Antibody Fv design against a Streptomyces phosphotransferase family protein

The starting design is an antibody Fv modelled against a phosphotransferase enzyme family protein from Streptomyces, where it sits on a largely helical surface. All structures and binding outcomes here are computed, not measured.

Target sequence: MTADSALRAVVITAVPGQPLHGLAHPPEQQQHLFHQIGALAAAIHRSAAGPFPTAEGVPALAKVERHLEAARPYLNPGDEKFIRSTVARAEGVPPLDRVPTHGDFQLRNLLLDQDGSLAVIDFERSEPGPAIRDLVRLADAWATQPRLCDAFMAGYGRELTPAEEERFVIDSALDALSGIQYGTTHSDAETQDRGHRTLARLRAQDHPQ

Starting design: VH: EVQLVESGGGLVQPGKSLKLSCEASGFTSSATSMHWVRQAPGRGLESVAYIGGMIRQAKYADAVKGRFTVSRDNAKNLLFLQMNILKSEDTAMYYCARYHFGRDYWGQGTMVTVSS VL: DIQMTQSPSSLPASLGDRVTINCQASQDIGKAYNWYQQKPGKAPKLLIYYASNLADGVPSRFSGSGSGRDSSFTISSLESEDIGSYYCQQNDENIYTFGPGTKLEIK

The predicted pose of the binder on its target:
Amino acid sequence: MTADSALRAVVITAVPGQPLHGLAHPPEQQQHLFHQIGALAAAIHRSAAGPFPTAEGVPALAKVERHLEAARPYLNPGDEKFIRSTVARAEGVPPLDRVPTHGDFQLRNLLLDQDGSLAVIDFERSEPGPAIRDLVRLADAWATQPRLCDAFMAGYGRELTPAEEERFVIDSALDALSGIQYGTTHSDAETQDRGHRTLARLRAQDHPQ
Amino acid sequence: EVQLVESGGGLVQPGKSLKLSCEASGFTSSATSMHWVRQAPGRGLESVAYIGGMIRQAKYADAVKGRFTVSRDNAKNLLFLQMNILKSEDTAMYYCARYHFGRDYWGQGTMVTVSS
Amino acid sequence: DIQMTQSPSSLPASLGDRVTINCQASQDIGKAYNWYQQKPGKAPKLLIYYASNLADGVPSRFSGSGSGRDSSFTISSLESEDIGSYYCQQNDENIYTFGPGTKLEIK
Repeated sequence: MTADSALRAVVITAVPGQPLHGLAHPPEQQQHLFHQIGALAAAIHRSAAGPFPTAEGVPALAKVERHLEAARPYLNPGDEKFIRSTVARAEGVPPLDRVPTHGDFQLRNLLLDQDGSLAVIDFERSEPGPAIRDLVRLADAWATQPRLCDAFMAGYGRELTPAEEERFVIDSALDALSGIQYGTTHSDAETQDRGHRTLARLRAQDHPQ
Repeated sequence: EVQLVESGGGLVQPGKSLKLSCEASGFTSSATSMHWVRQAPGRGLESVAYIGGMIRQAKYADAVKGRFTVSRDNAKNLLFLQMNILKSEDTAMYYCARYHFGRDYWGQGTMVTVSS
Repeated sequence: DIQMTQSPSSLPASLGDRVTINCQASQDIGKAYNWYQQKPGKAPKLLIYYASNLADGVPSRFSGSGSGRDSSFTISSLESEDIGSYYCQQNDENIYTFGPGTKLEIK
């Protein structure tokens, strides 16, 4: 009884760390941190027996259309068409397995303490889901620094499947849509801005110059 | 209109190196995975290398592991295949491809001949 | 790597024939089967994805089925433009792998 409780208590740091969001680190330290972040994500994704029996697909198009209608005043010209065409790419993509996820895995929920240990907070959105769910928000952090992505993946310890790669694009667009809508209506500028940066990045990659 | 154009093929001696390029137009390649596929004369299709889009990861066929390296330059919409320690069995037409579950894009290929 | 096998290796057929090509994977890959057509001197063209879905612009005489370790590809009524080689491919995991191909010829 108490041995397991004591082990969990020992694993959870008692000292609050600083959120990684907004901190400046030398490039080598950033790569080390992203390796640790990858290992932490992998540990979360393997924290229960899996995979879960039910594979997960993308939301139904009707649900996406409702979100687009609600978000339309906050989108840039062309975003809506881009999101529709991107979600349409889900046709024929195999369903993804479900694993335990954090549900809001991003730098603001990662704390670095004085001894270099990382902790993750705010599990309020945790639920079984595709592993890539925990990567889509974090990817903004390495968007212009591919060595950080390399370090993350090395710590994560496995390659994404082809279906995960395709769904990552689709789910990134959907997360951006959700973030723009939520951030605007709740005065969360960082969440809104991340959503806009994500859509801009995806659209630049999908359009001719 | 999406187009993929390979270049850099040619005649090389065994043991030498060659670098292939693939230029993508009509979309950027940085959001999507890209692939190299080869076909020896009179033979079937063989995947050679893969590089991820938004999550950068690379994988290789067993026959080329340790000799070939795939890379990309997202700013220029270029995909590369560095082929080292070339062997006669590497002689093939090399295609770059983008797979889109239901919609694929392929180049016309570039020929690599490895002969003494 | 997932190995793919394919039969027959060569298939002579007459116009109007129903033709079927079979593909086997070395492990269960669900419906992660694609089928490609390649005409001489051309890049491959996707016909069927996720075992049974028709790719954009592909005539309805082409169809696919299967799951697990087996998939099949059918042309319901062979037309002269269908001459070429046909490849199955797994896309369950990278590196994608192709079957050895089936050469379809008109008698």

Numbering runs sequentially along each chain. In CDR-H2, heavy-chain Met54 and Ile55 lie against a hydrophobic patch that includes target Met153, Phe168 and Leu202. In CDR-H3, heavy-chain Phe101 covers a second patch around target Pro94 and Pro162, flanked by light-chain tyrosines. Heavy-chain Tyr50, Lys59 and His100 make polar contacts with target Glu165, Glu159 and Glu166, respectively. Each trial is made on the best design so far, called the baseline, and compared with it.

Trial 1. Heavy-chain Ala31Tyr is paired with light-chain Asn53His. The CDR-H1 alanine only grazes target Val169 and Gln205, and the CDR-L2 asparagine has no consistent contact. The pair is computed to be strongly unfavorable and is dropped. The complex can no longer be modelled reliably. A tyrosine may be too large for the space the alanine occupies, but the two mutations cannot be separated.

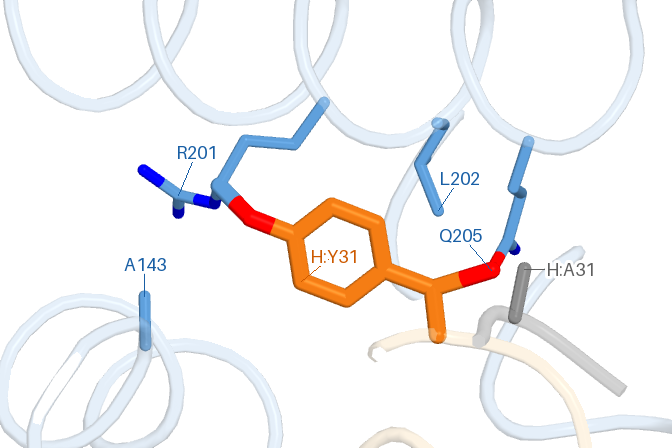
Heavy-chain Ala31Tyr near target Arg201, Leu202 and Gln205, with the old side chain in gray, the new one in orange and target residues in blue. Here and below, any dashes link polar atoms that lie close in one sampled model; the description keeps to bonds found in a majority of the models.

Trial 2. Heavy-chain Arg98Leu removes a CDR-H3 positive charge that lies close to another, target Arg89. The mutation is computed to be highly unfavorable, so the arginine stays. No dependable binding mode emerges, which the contacts do not explain. The arginine may support the shape of its own loop, a role that could outweigh any repulsion.

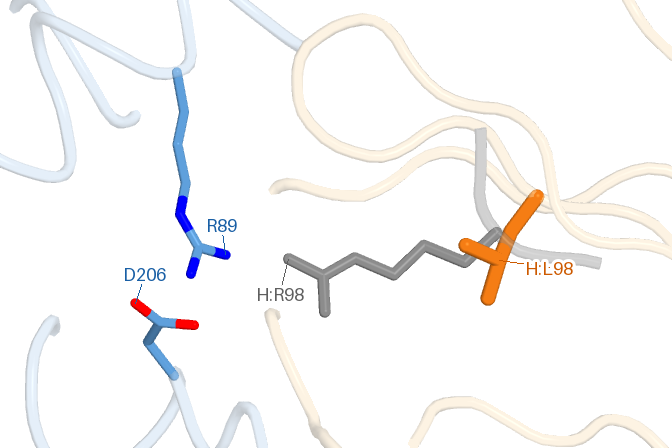
Heavy-chain Arg98Leu with target Arg89 and Asp206.

Trial 3. Light-chain Ala32Tyr enlarges a CDR-L1 residue that makes no lasting contact with the target. This is computed to be favorable and becomes the baseline. The Fv settles into a somewhat different position, with the tyrosine brushing target Pro94 and Ala163. The ring probably extends the cover over this nonpolar patch, though its contact is light and the repositioning may also contribute.

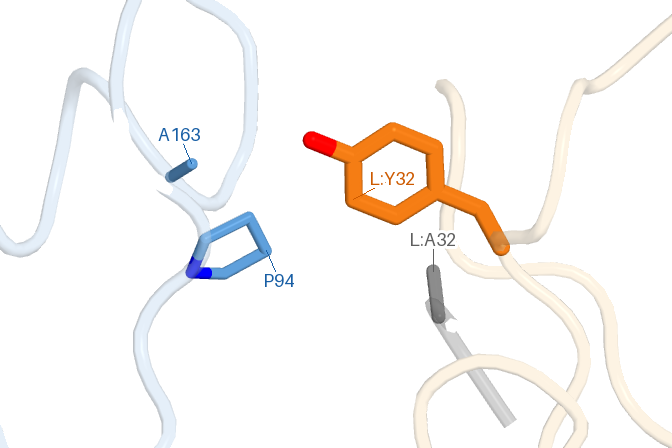
Light-chain Ala32Tyr with target Pro94 and Ala163.

Trial 4. Heavy-chain Phe27Leu/Ser29Lys changes two CDR-H1 residues, neither in regular contact with the target. Together they are computed to be unfavorable, and neither is kept. The lysine reaches target Gln205, while the leucine remains out of contact. Losing the phenylalanine might loosen the loop from within, or the lysine might suit this partly basic surface poorly.

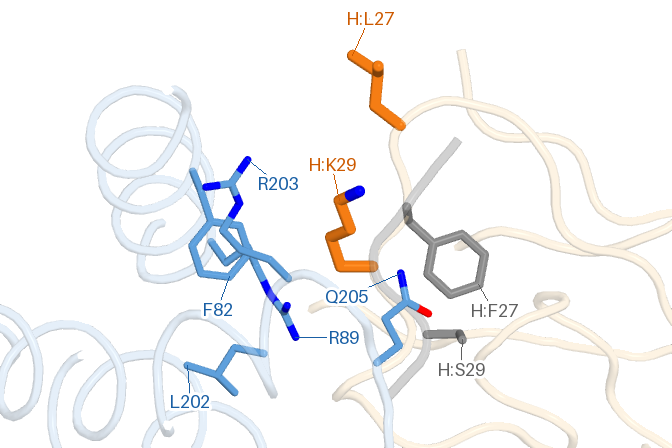
Heavy-chain Phe27Leu/Ser29Lys with target Phe82, Arg89, Arg203 and Gln205.

Trial 5. Heavy-chain His100Arg replaces a CDR-H3 histidine that rests against target Arg89 and hydrogen-bonds to target Glu166. The exchange is computed to be unfavorable, leaving the baseline unchanged. The new arginine forms a salt bridge with target Glu166 but also brings its charge next to target Arg89. A smaller, mostly neutral histidine seems better suited to a spot bordered by both charges.

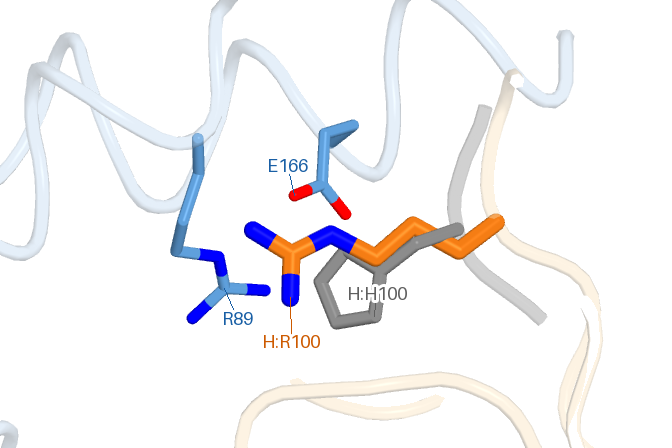
Heavy-chain His100Arg with target Arg89 and Glu166.

Trial 6. Heavy-chain Phe101Pro alters the residue that spans target Gly92, Val93, Pro94, Pro162 and Ala163. It is computed to be severely unfavorable and is discarded. The prediction cannot place the Fv with any certainty. Proline gives up the broad aromatic surface and also constrains the backbone, and both could matter here.

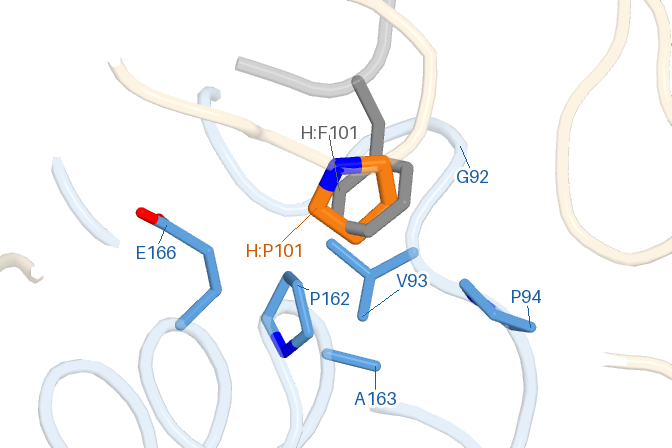
Heavy-chain Phe101Pro with target Gly92, Val93, Pro94, Pro162 and Ala163.

Trial 7. Light-chain Asp92Lys/Asn94Tyr changes CDR-L3, where the aspartate skims target Pro162 and the asparagine skims target Glu159 and Glu165. The combination is computed to be strongly favorable, and both mutations are carried forward. The tyrosine lies against target Pro162 and hydrogen-bonds to target Glu165, while the lysine only brushes target Thr161 and Pro162. Heavy-chain Gly53 gains a backbone hydrogen bond to target Glu165 as heavy-chain Ser33 loses its bond there, and heavy-chain Arg56 meets target Pro146 and Asp150. Tyrosine offers both a ring for the proline and a hydroxyl for the glutamate, and the charge reversal may suit the acidic surroundings. Neither mutation is tested alone.

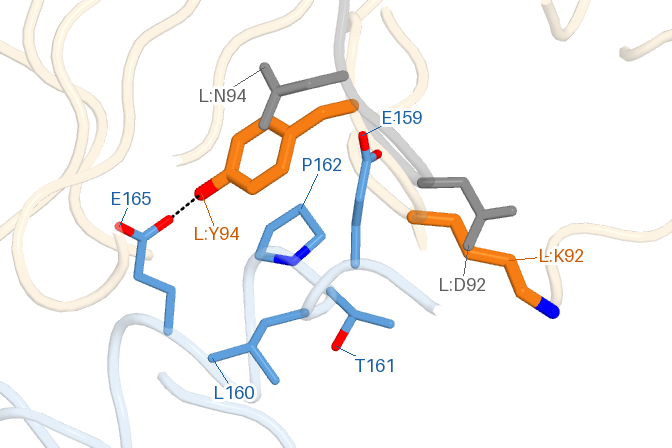
Light-chain Asp92Lys/Asn94Tyr with target Glu159, Thr161, Pro162 and Glu165.

Trial 8. Heavy-chain His100Arg is now made on the updated baseline, in which the histidine still hydrogen-bonds to target Glu166. It is computed to be unfavorable here too, and histidine is retained. This time the arginine forms no salt bridge and only grazes target Arg89, while heavy-chain Arg56 loses its packing against target Asp150. With or without a bridge, arginine appears to fit less well than histidine.

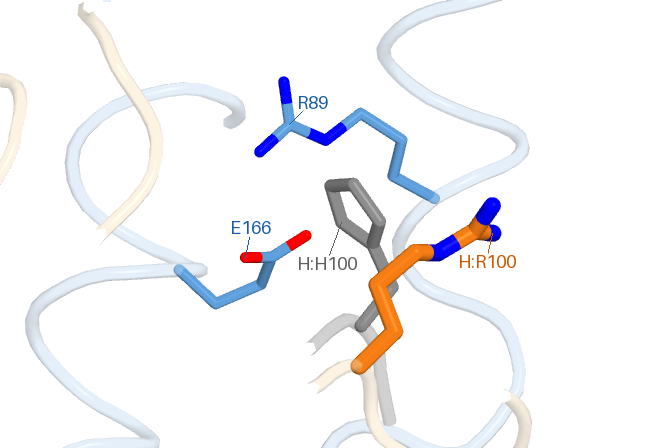
Heavy-chain His100Arg with target Arg89 and Glu166.

Trial 9. Heavy-chain Phe101Asp puts a carboxylate in place of the ring, which covers the patch around target Pro94 and Pro162 and now also touches target Glu166. The result is computed to be very unfavorable, and the baseline stands. The nonpolar contacts vanish, the aspartate ends up near target Glu166, and heavy-chain Gly53 loses its bond to target Glu165. Charge repulsion probably compounds the loss of packing.

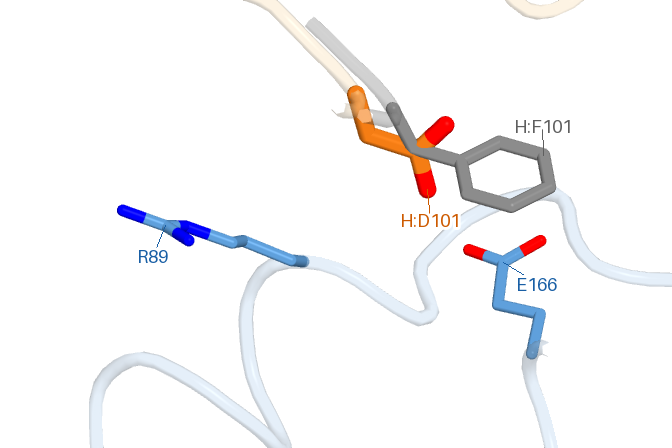
Heavy-chain Phe101Asp with target Arg89 and Glu166, the old binder overlaid on the new pose.

Trial 10. Heavy-chain Ile55Gly/His100Arg changes the isoleucine nestled among target Cys149, Met153, Leu160 and Phe168, along with the histidine bonded to target Glu166. This pair is computed to be unfavorable by a wide margin and is set aside. The arginine bridges to target Glu166, but the glycine makes only faint contact with target Asp150 and Glu159. The Fv moves, and heavy-chain Met54 leaves target Val169 and Leu202 for Cys149. Since the arginine alone carries a smaller predicted cost, emptying the hydrophobic pocket likely adds to the loss.

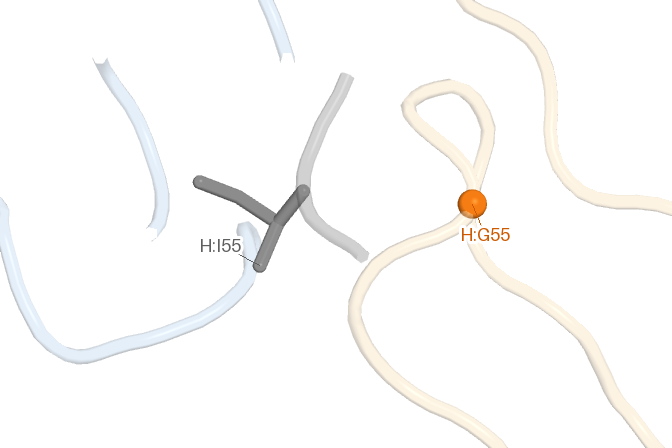
Heavy-chain Ile55Gly, with the old binder overlaid on the new pose and no target residue near enough to draw.

Trial 11. Heavy-chain Arg56Ala/Gln57Ala trims two CDR-H2 side chains. The arginine lies against target Pro146 and forms a salt bridge with target Asp150, and the glutamine hydrogen-bonds to the backbone of target Leu160. The change is computed to be roughly neutral and is not adopted. Those contacts disappear, leaving only a slight touch from heavy-chain Ala56 on target Glu165, while heavy-chain Arg103 gains a salt bridge with target Glu91. Either the lost contacts are worth little or the new bridge offsets them.

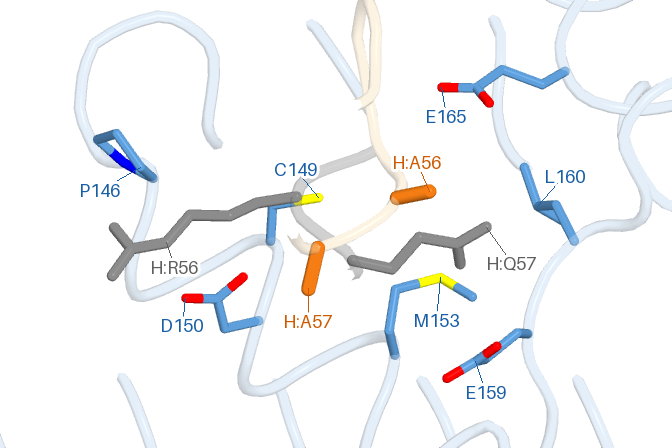
Heavy-chain Arg56Ala/Gln57Ala with target Pro146, Asp150, Leu160 and Glu165.

Trial 12. Heavy-chain Met54Phe/Arg56Ser replaces the methionine lying on target Phe168, Val169 and Leu202, and the arginine paired with target Asp150. These mutations are computed to be favorable, and both enter the baseline. The phenylalanine keeps the methionine's contacts and adds target Gln205, while the serine hydrogen-bonds to target Glu165 through both backbone and side chain. Heavy-chain Gly53 and Gln57 lose their bonds to target Glu165 and Leu160, respectively, but heavy-chain Thr28 and Ser29 now engage the target helix carrying Lys81 and Ser85. A rigid ring may fill the hydrophobic patch better, and a small hydroxyl may suit the glutamate, but the share of each is unknown.

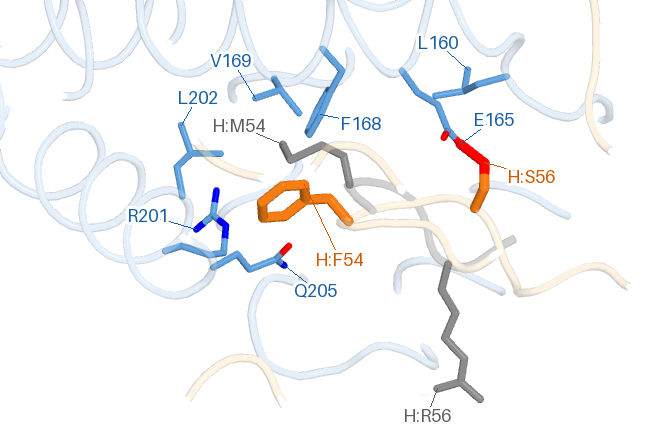
Heavy-chain Met54Phe/Arg56Ser with target Glu165, Phe168, Val169, Leu202 and Gln205.

Trial 13. Heavy-chain Phe101Ala cuts the ring over target Pro94 and Pro162 back to a methyl group. The truncation is computed to be highly unfavorable and is rejected. Only a backbone hydrogen bond to target Glu166 remains at this position, the Fv is displaced, and CDR-H1 loses its contacts with target Lys81 and Ser85. Alanine brings neither a charge nor proline's constraint, so the missing ring is the likely common cause of the losses at this position.

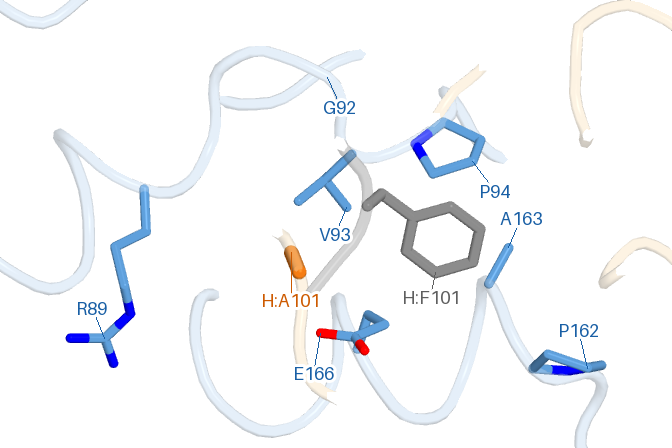
Heavy-chain Phe101Ala with target Gly92, Val93, Pro94, Pro162 and Glu166.

Trial 14. Heavy-chain Phe101Ala is combined with light-chain Tyr96Leu, so that both residues lose rings that contact target Pro162. The pair is computed to be strongly unfavorable, and both rings stay. The alanine again bonds to target Glu166 through its backbone, the leucine scarcely reaches target Pro162, and the Fv slips, losing the same CDR-H1 contacts. The leucine provides no rescue, but its own effect is unclear because the alanine alone is already predicted to be so costly.

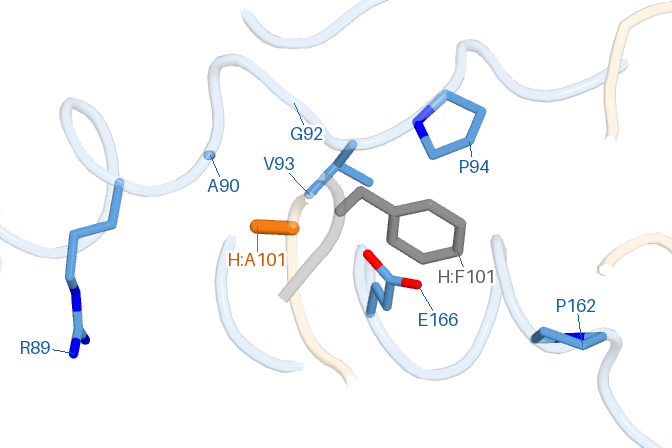
Heavy-chain Phe101Ala with target Gly92, Val93, Pro94, Pro162 and Glu166.

Trial 15. Heavy-chain Ser56Trp places a large aromatic residue where the serine hydrogen-bonds to target Glu165. It is computed to be unfavorable, so serine is kept. The tryptophan lies against target Ala143, Gln145 and Pro146 instead. Heavy-chain Gly53 regains its bond to target Glu165, but CDR-H1 loses contacts with target Lys81, Ser85 and Arg89. The new packing apparently does not repay the lost serine bonds and the disturbance to CDR-H1.

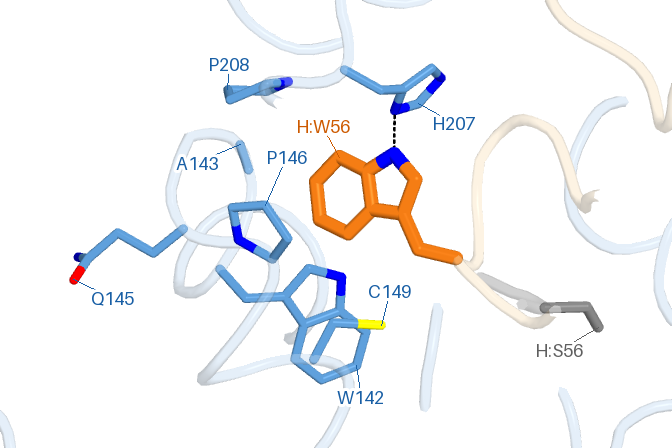
Heavy-chain Ser56Trp with target Trp142, Ala143, Gln145 and Pro146.

Trial 16. Heavy-chain Ile55Val removes a single carbon from the side chain held by target Cys149, Met153, Leu160 and Phe168. Even this is computed to be unfavorable, and the isoleucine remains. Valine only skims target Cys149, Asp150 and Met153. The Fv reorients, heavy-chain Phe54 moves onto target Leu135, Cys149 and Met153, and CDR-H1 lets go of target Lys81 and Ser85. As with glycine, a shorter side chain seems unable to hold the loop in place in this pocket.

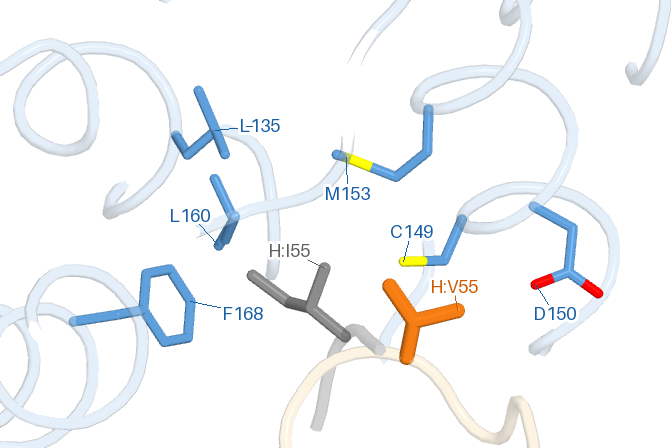
Heavy-chain Ile55Val with target Cys149, Met153, Leu160 and Phe168.

The best design overall comes from trial 12 and carries heavy-chain Met54Phe/Arg56Ser and light-chain Ala32Tyr/Asp92Lys/Asn94Tyr. It is computed to be far more favorable than the starting design, and its interface is predicted with confidence.

Final design: VH: EVQLVESGGGLVQPGKSLKLSCEASGFTSSATSMHWVRQAPGRGLESVAYIGGFISQAKYADAVKGRFTVSRDNAKNLLFLQMNILKSEDTAMYYCARYHFGRDYWGQGTMVTVSS VL: DIQMTQSPSSLPASLGDRVTINCQASQDIGKYYNWYQQKPGKAPKLLIYYASNLADGVPSRFSGSGSGRDSSFTISSLESEDIGSYYCQQNKEYIYTFGPGTKLEIK

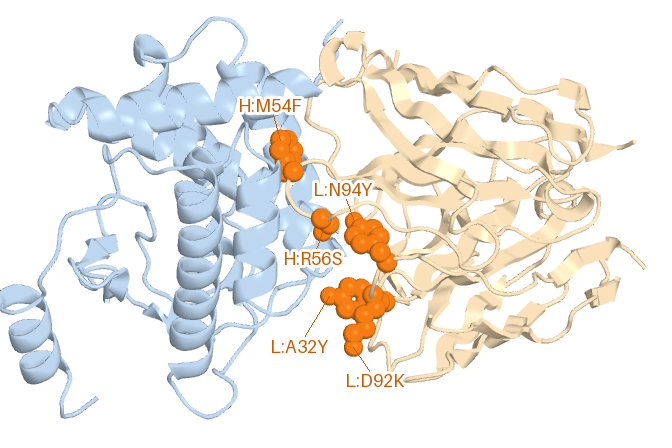
The whole final complex, with the target in pale blue, the binder in pale orange and side chains that differ from the start as orange spheres.

The predictions favor a binder that covers both nonpolar patches on this target. The patch around target Pro94 and Pro162 calls for an aromatic ring at heavy-chain position 101, and the best design borders it with tyrosines at light-chain positions 32, 49, 50, 94 and 96. The pocket formed by target Cys149, Met153, Leu160 and Phe168 prefers the full length of heavy-chain Ile55, with heavy-chain Phe54 alongside on target Phe168, Val169 and Leu202.

Between the patches, the models favor uncharged hydrogen-bonding side chains: heavy-chain Tyr50 and Ser56 for target Glu165, and heavy-chain His100 for target Arg89 and Glu166. They argue against shrinking heavy-chain Ile55 or Phe101, placing an acid at heavy-chain position 101, and introducing arginine at heavy-chain position 100 or tryptophan at heavy-chain position 56. They also favor keeping heavy-chain Arg98 over leucine, despite its closeness to target Arg89.